The target is the CobW C-terminal domain-containing protein from Paracoccus methylarcula.

Target sequence: MPVPARGHVPTPAPHGQFASLLLTPDGLVDAEGLAQALAGDPDITRAKGFVPTRTGLALLHVVGHRNSVEAATGDHPVGVVCIGLKGRLDPARLNRAMSDAEAAVRPVS

Starting minibinder sequence: NKLPTLEELKAKGFNNLSEEDLKILAKYARKELGLDSAKKVRAFFYNYSQMDEEFEGEIALVWEKIKKGLSQ

Co-folded model of the target and the binder:
């Protein structure tokens, strides 16, 4: 029997409206790499959030094909909200983009 | 007694929601958004509320579904 606690959140019926999803890092993130990956993803319209980096908390923005990463000051909840067209957001691919960005920070050297 | 409105939660500031508020939101947001903890709920609404106003309509639709589930 499959484990029902694995929540896939199906988007509402796809009719040109937006869907959204939260990416949650488990550790330090290559924020620039993540921002570039999200900005290059044709299914992402917007992304925004805060991720921990080696130099502190960073604010990530993606708007269309543009992205920016800025140092953040103050306390902010960690996580990146991604928005795209309904039926286009792929949670597995987006979670993998986060995992890849985390792996990029954890070199043994 | 009644679930607070999205407007009321926004007025508090999504970073200032109580644990009780967050647990209520998590119970209903899990089904609609896959947000299964108070921590995820806080991060989602905090960041979503700071995006362009055109996306407030989308989160408001999810909120109405959550409220509808509570009224039954």
């Amino acid at each position: 029997m499959p484990v029902p606690a694995r929540g896939h959140v199906p988007t509402p019926a796809p009719h040109g409206q937006f869907a959204s999803l939260l990416l949650t890092p488990d550790g330090l993130v290559d924020a620039e790499g993540l921002a570039q990956a999200l900005a290059g993803d044709p299914d992402i319209t917007r992304a925004k959030g805060f991720v921990p980096t080696r130099t502190g908390l960073a604010l990530l923005h993606v708007v269309g094909h543009r992205n920016s990463v800025e140092a953040a000051t103050g306390d902010h909840p960690v996580g990146v909200v991604c928005i795209g067209l309904k039926g286009r957001l792929d949670p597995a691919r987006l979670n993998r983009a986060m995992s890849d960005a985390e792996a990029a920070v954890r070199p043994v050297s | 007694n009644k679930l607070p409105t999205l407007e009321e939660l926004k007025a508090k500031g999504f970073n200032n929601l109580s644990e009780e508020d967050l647990k209520i939101l998590a119970k209903y947001a899990r089904k609609e958004l896959g947000l299964d903890s108070a921590k995820k709920v806080r991060a989602f609404f905090y960041n979503y509320s700071q995006m362009d106003e055109e996306f407030e309509g989308e989160i408001a639709l999810v909120w109405e579904k959550i409220k509808k589930g509570l009224s039954q």

None of these binders was made or assayed, so every structure and outcome is a computed prediction.

Problem: Round 1 mutates the binder's Ala43 to Ser, Glu58 to Lys and Leu61 to Gln. How does this compare with the parent sequence, the best design so far?

Solution: It is inferior by the score and is dropped. Ala43, in helix 3, rested against target Leu22. In helix 4, Glu58 met target Phe18, while Leu61 had no steady partner. The variant cannot be placed reliably on the target, so the cause is unclear.

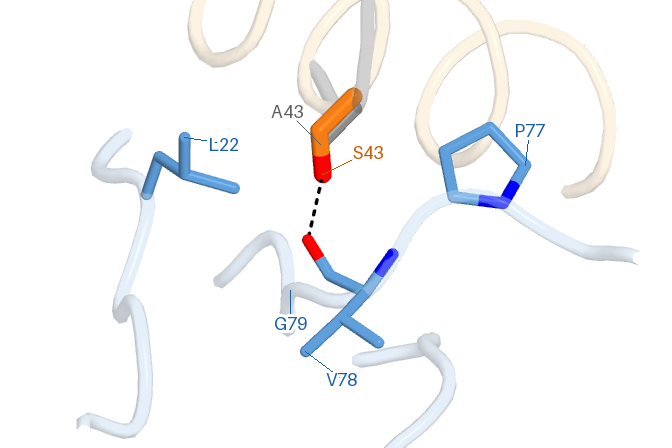
Binder Ala43 (gray) to Ser (orange) is shown with target Leu22, Pro77, Val78 and Gly79 (blue). Throughout, dashed lines are the polar contacts of just the one model drawn; the description keeps to bonds found in a majority of the models.

Problem: What follows from Asn47 to Glu, Asp52 to Glu and Glu58 to Leu in round 2?

Solution: A large predicted loss follows, and the starting sequence stays. Asn47, in helix 3, hydrogen-bonded to target Lys48 and touched target Phe50 and Val81, while loop residue Asp52 paired with target Arg46. No dependable pose emerges, but a charge at 47 may suit those nonpolar neighbors poorly.

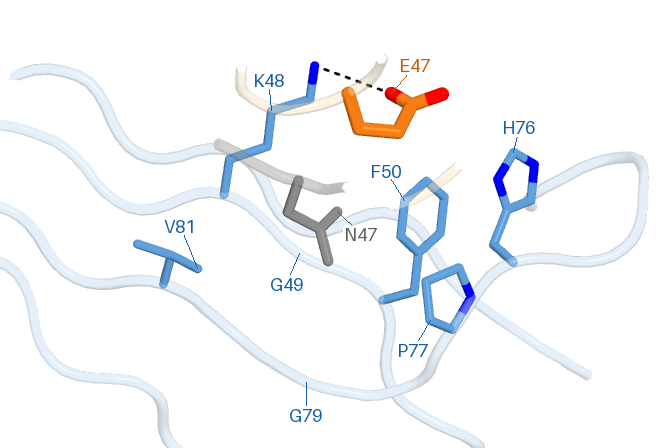
Binder Asn47 to Glu appears with target residues including Lys48, Phe50 and Val81.

Problem: Round 3 tries Lys12 to Tyr, Leu35 to Ile and Met51 to Leu. How does it fare?

Solution: It is predicted to boost binding and becomes the parent sequence. In the loops, Ile35 still meets target Leu22, and Leu51 keeps target Lys48, Val81 and Ile83 while adding packing and a backbone hydrogen bond to target Arg46. Position 12, in helix 1, stays outside the interface. The pose shifts, breaking the salt bridges from binder Asp52 and Glu54 to target Arg46 and parting binder Phe55 from target Phe18. No single mutation can be credited.

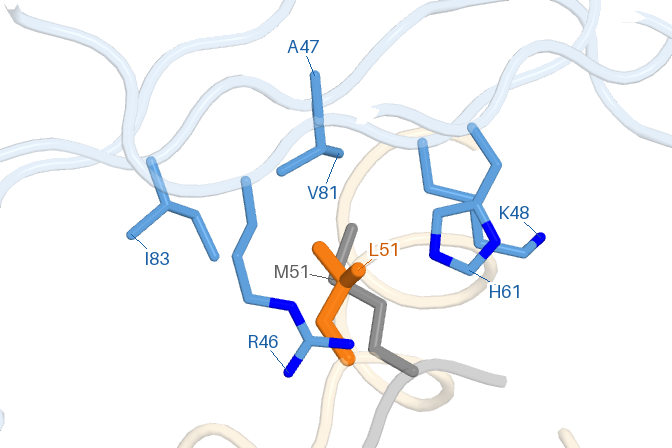
Binder Met51 to Leu is drawn with target residues including Arg46, Lys48, Val81 and Ile83.

Problem: What do Glu53 to Tyr and Ala60 to Leu do in round 4?

Solution: They are predicted to diminish binding sharply and are discarded. Loop residue Glu53 lay against target Ile83, whereas Ala60, in helix 4, had no regular contact. Added bulk may be responsible, though the new pose is too uncertain to tell.

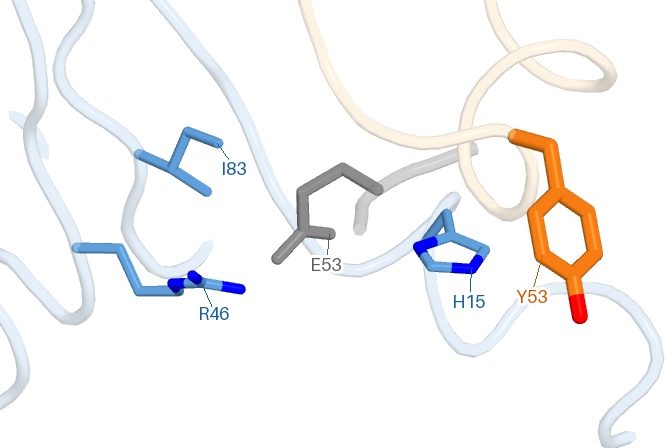
Binder Glu53 to Tyr is overlaid on the earlier pose with target His15, Arg46 and Ile83.

Problem: Round 5 combines Tyr46 to His, Glu53 to Gln and Glu54 to Asp. What results?

Solution: The variant is far inferior by the score and is rejected. Tyr46, in helix 3, nestled against target Phe50, His76 and Pro77, hydrogen-bonding to His76. Glu53 touched target Ile83, and Glu54 had no steady partner. A smaller ring at 46 may not span its patch, but no trustworthy pose confirms this.

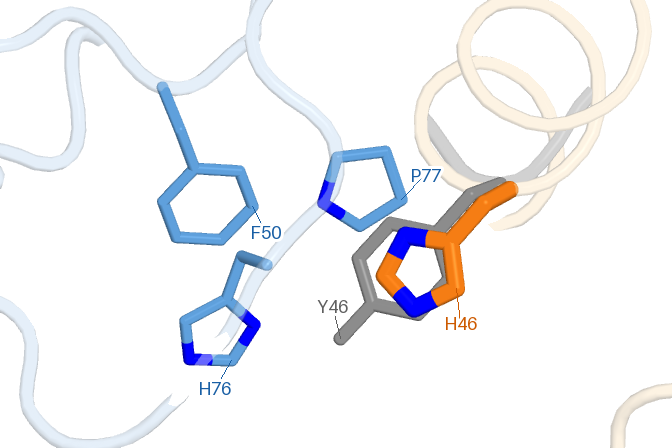
Binder Tyr46 to His is shown with target Phe50, His76 and Pro77.

Problem: How do Ile35 to Met, Arg42 to Asn and Leu51 to Ala perform in round 6?

Solution: They bring a large predicted loss and are dropped. Ile35 touched target Leu22, and Arg42, in helix 3, touched target Pro77. The new placement is uncertain, but alanine is probably too short to replace Leu51 over target Val81 and Ile83.

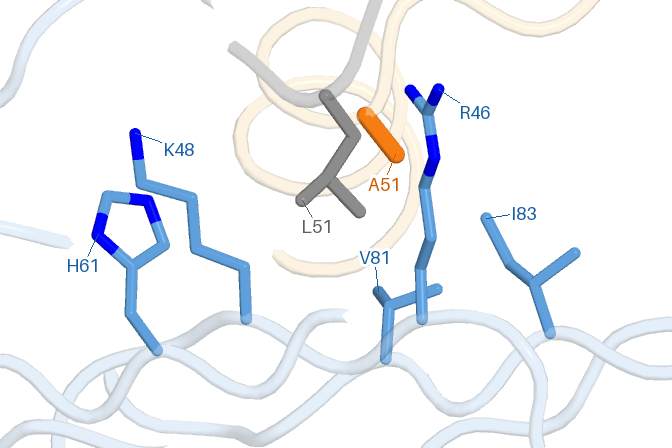
Binder Leu51 to Ala appears with target residues including Arg46, Val81 and Ile83.

Problem: Round 7 makes Lys40 to Asn, Leu51 to Met and Glu56 to Asp. What is the effect?

Solution: A large predicted gain makes this the parent sequence. Met51 keeps leucine's contacts and adds target Ala47, perhaps because its flexible, unbranched chain fits the strand closely. Loop residue Asp56 retains the hydrogen bond to target Gly16's backbone and adds target His15. Asn40, in helix 3, keeps target Leu22 but releases Thr24, and binder Asn47 loses its bond to target Gly79's backbone. The mutations' contributions cannot be separated.

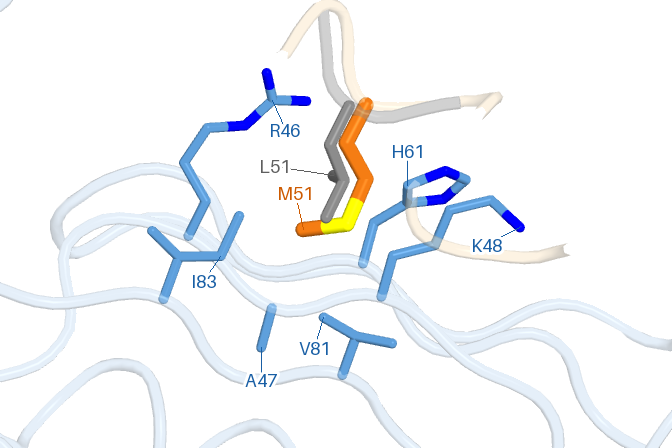
Binder Leu51 to Met is drawn with target residues including Arg46, Ala47 and Lys48.

Problem: What happens with Tyr48 to Asn and Met51 to Lys in round 8?

Solution: The pair is predicted to diminish binding greatly and is discarded. Tyr48, in helix 3, and Met51 both covered target Ile83. Polar replacements plausibly suit that greasy surface badly, although no reliable pose is available.

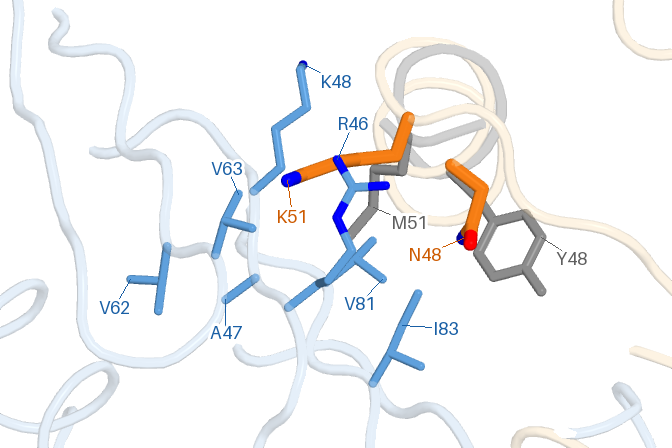
Binder Met51 to Lys and Tyr48 to Asn are overlaid on the earlier pose, with target residues including Lys48 and Ile83.

Problem: Round 9 introduces Lys31 to Glu, Met51 to Leu and Glu53 to Tyr. How does it rank?

Solution: It is inferior by the score, so the parent sequence stands. Leu51 retains only target Lys48 and Ile83. Tyr53 gains target Phe18 but forfeits the salt bridge that Glu53 makes to target Arg46 in this parent. Position 31, in helix 2, has no steady contact either way.

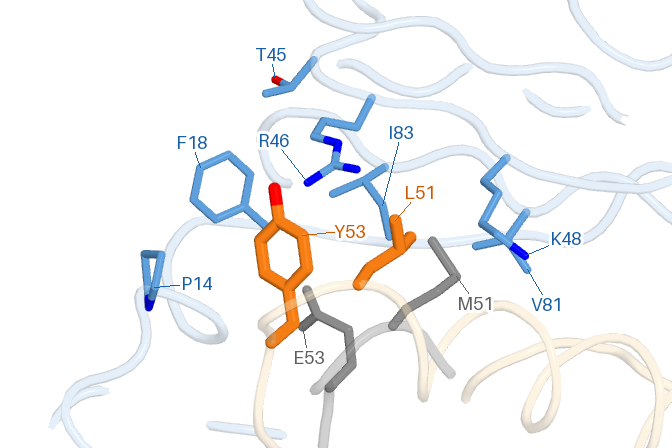
Binder Met51 to Leu and Glu53 to Tyr appear with target residues including Phe18, Arg46 and Ile83.

Problem: What comes of Met51 to Tyr and Glu54 to Gln in round 10?

Solution: A large predicted loss rules them out. Tyr51 hydrogen-bonds to the backbone of target Ala47 and Lys48, but gives up target Val81 and the backbone bond to target Arg46. Loop position 54 lets go of target His15. The new bonds apparently cannot compensate.

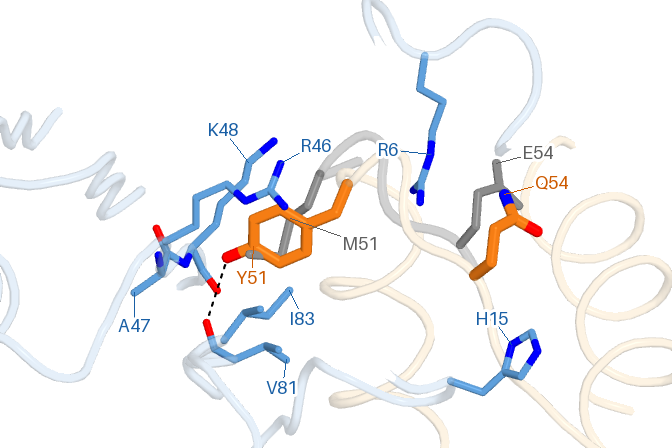
Binder Met51 to Tyr and Glu54 to Gln are shown with target residues including His15, Ala47 and Lys48.

Problem: Round 11 tests Leu33 to Gln, Phe44 to Leu and Glu54 to Arg. What is the outcome?

Solution: The design is far inferior by the score and is dropped. Phe44, in helix 3, spanned target Ser20, Leu22 and Val81. Leucine reaches only Val81, suggesting that this surface needs a broad ring. Position 33, in helix 2, still only grazes the target, Arg54 loses target His15, and binder Met51 slips off target Val81.

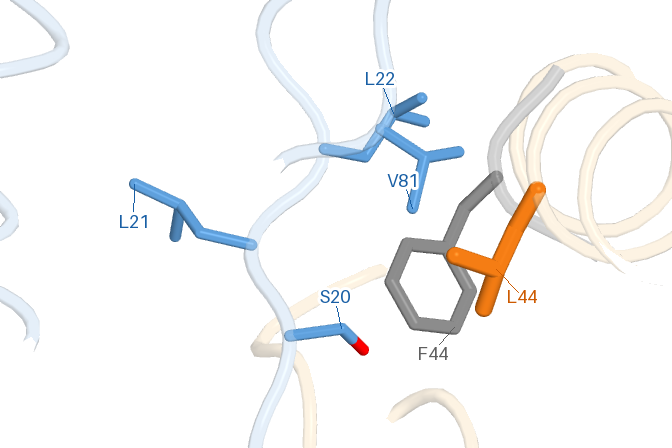
Binder Phe44 to Leu is drawn with target Ser20, Leu21, Leu22 and Val81.

Problem: How do Asp36 to His and Phe55 to Pro fare in round 12?

Solution: They are superior by the score and join the parent sequence. Phe55 only brushed target His15, and neither new loop residue makes steady contact, so contacts do not explain the result. Proline may stiffen its loop usefully.

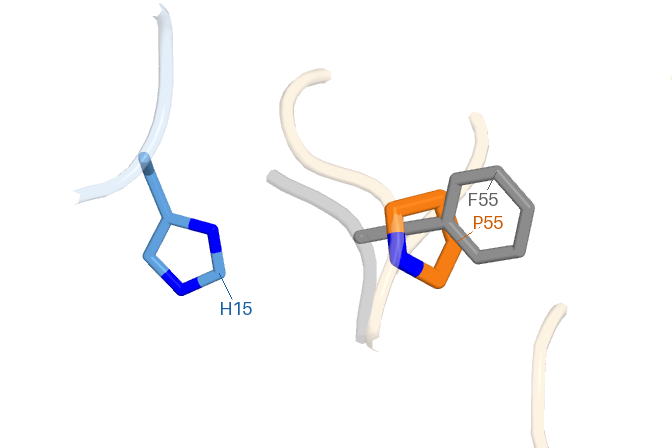
Binder Phe55 to Pro appears with target His15.

Problem: Round 13 applies Asn40 to Lys, Met51 to Leu and Asp56 to Glu. What follows?

Solution: This reversal of round 7 gives a predicted loss and is not kept. Lys40 regains target Thr24, but Leu51 loses target Ala47, Val81 and the backbone bond to Arg46. Glu56 merely skims target Gly16, where aspartate made a hydrogen bond.

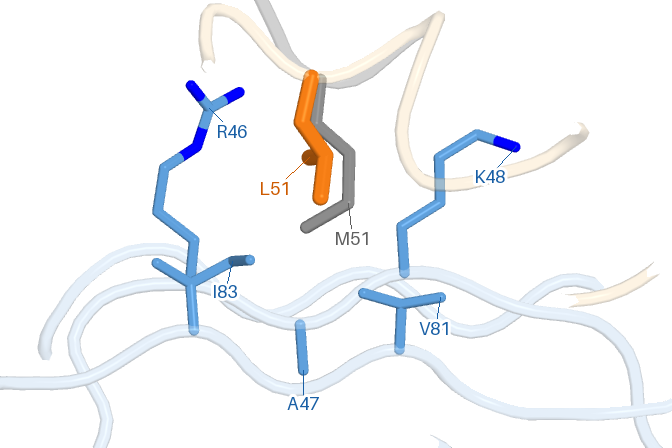
Binder Met51 to Leu is shown with target Arg46, Ala47, Lys48, Val81 and Ile83.

Problem: What do Tyr48 to Met, Met51 to His and Glu54 to Asp yield in round 14?

Solution: They yield a large predicted loss and are discarded. Glu54 had no steady partner, so disturbed packing of positions 48 and 51 on target Ile83 is a likelier cause. The variant's pose remains unresolved.

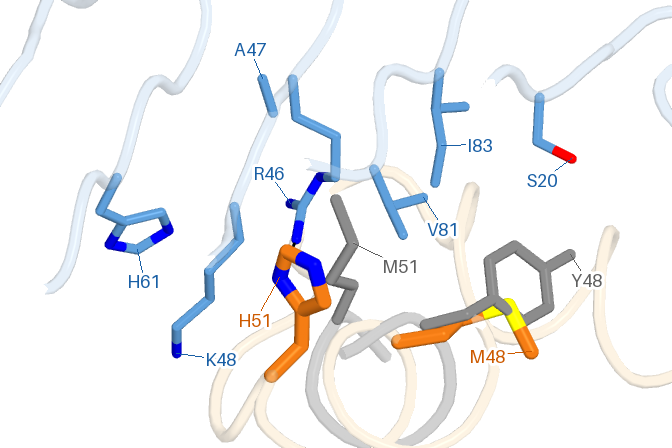
Binder Met51 to His and Tyr48 to Met are drawn with target residues including Lys48, Val81 and Ile83.

Problem: Round 15 brings Met51 to Glu, Glu54 to Asp and Asp56 to Asn. How does it compare?

Solution: It is predicted to diminish binding markedly and is rejected. Glu51 forms salt bridges with target Arg46 and Lys48 but abandons target Val81 and Ile83. The pose shifts, pulling binder Phe44 off target Ser20 and Val81. Asp54 grazes target Arg46, and Asn56 loses target Gly16. Charge pairing seems a poor substitute for nonpolar packing here.

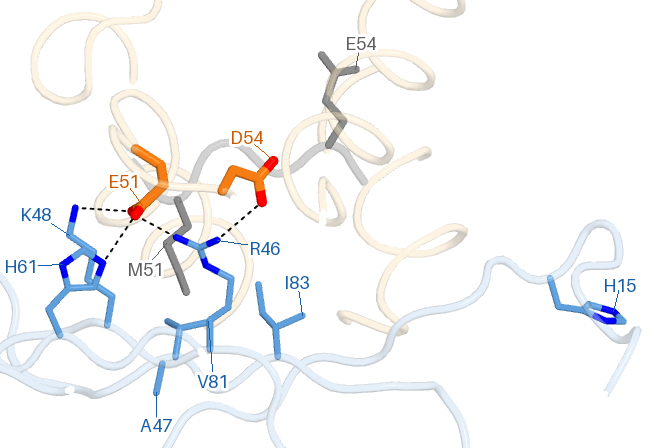
Binder Met51 to Glu and Glu54 to Asp appear with target residues including Arg46, Lys48 and His61.

Problem: What is the effect of Tyr48 to Phe, Gln50 to Met and Gly69 to Ala in round 16?

Solution: The result is far inferior by the score and is dropped. Met50, in helix 3, gains target Phe50 but loses glutamine's hydrogen bond to target Lys48, and binder Asn47 loses its own bond to that lysine. Phe48 still meets target Ile83, and position 69, in helix 4, stays clear. The lost bonds may matter most, though tyrosine's hydroxyl could contribute.

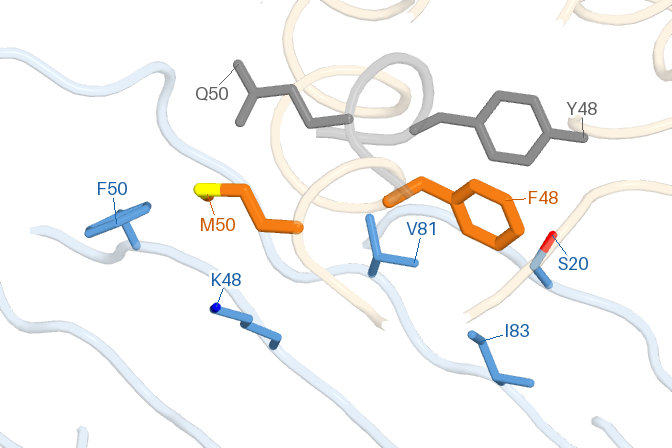
Binder Tyr48 to Phe and Gln50 to Met are shown with target residues including Lys48, Phe50 and Ile83.

Problem: Round 17 tries Glu32 to Leu, Tyr48 to Leu and Asp56 to Ser. What happens?

Solution: The predicted loss is large, leaving the parent sequence unchanged. Leu48 only brushes target Val81 and Ile83, and Ser56 loses the bond to target Gly16, perhaps because both side chains are shorter. Position 32, in helix 2, grazes target Ser20 as before.

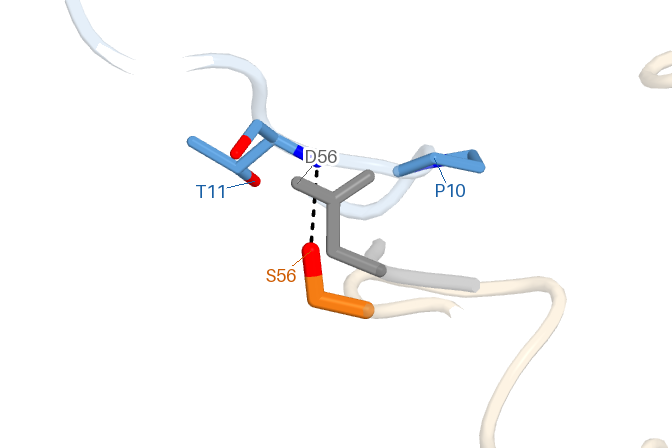
Binder Asp56 to Ser appears with target Pro10 and Thr11, the old binder overlaid on the new pose.

The best design, from round 12, is far superior to the start by the score: NKLPTLEELKAYGFNNLSEEDLKILAKYARKELGIHSAKNVRAFFYNYSQMDEEPDGEIALVWEKIKKGLSQ

It carries Lys12 to Tyr, Leu35 to Ile, Asp36 to His, Lys40 to Asn, Phe55 to Pro and Glu56 to Asp, with Met51 restored.

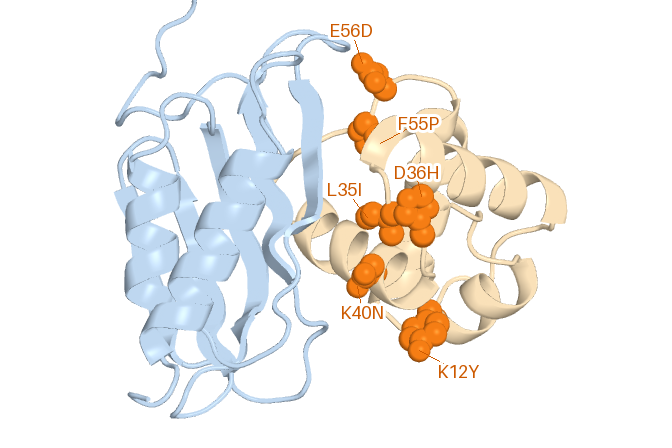
The final complex shows the target in pale blue and the binder in pale orange, with side chains that differ from the start as orange spheres.

Because mutations always came in groups, each position's needs are inferred. The predictions favor nonpolar cover for the target's strands: binder Phe44 and Ile35 over target Leu22, a large ring at 48 over target Ile83, and flexible Met51 across target Ala47, Val81 and Ile83. They also favor binder Tyr46 against target Phe50, His76 and Pro77, neutral amides at 47 and 50 bonding to target Lys48, an acid at 53 for target Arg46, and aspartate at 56 for target Gly16's backbone. They disfavor shrinking the aromatic residues at 44, 46 and 48, removing those polar links, and placing a tiny, charged or aromatic side chain at 51.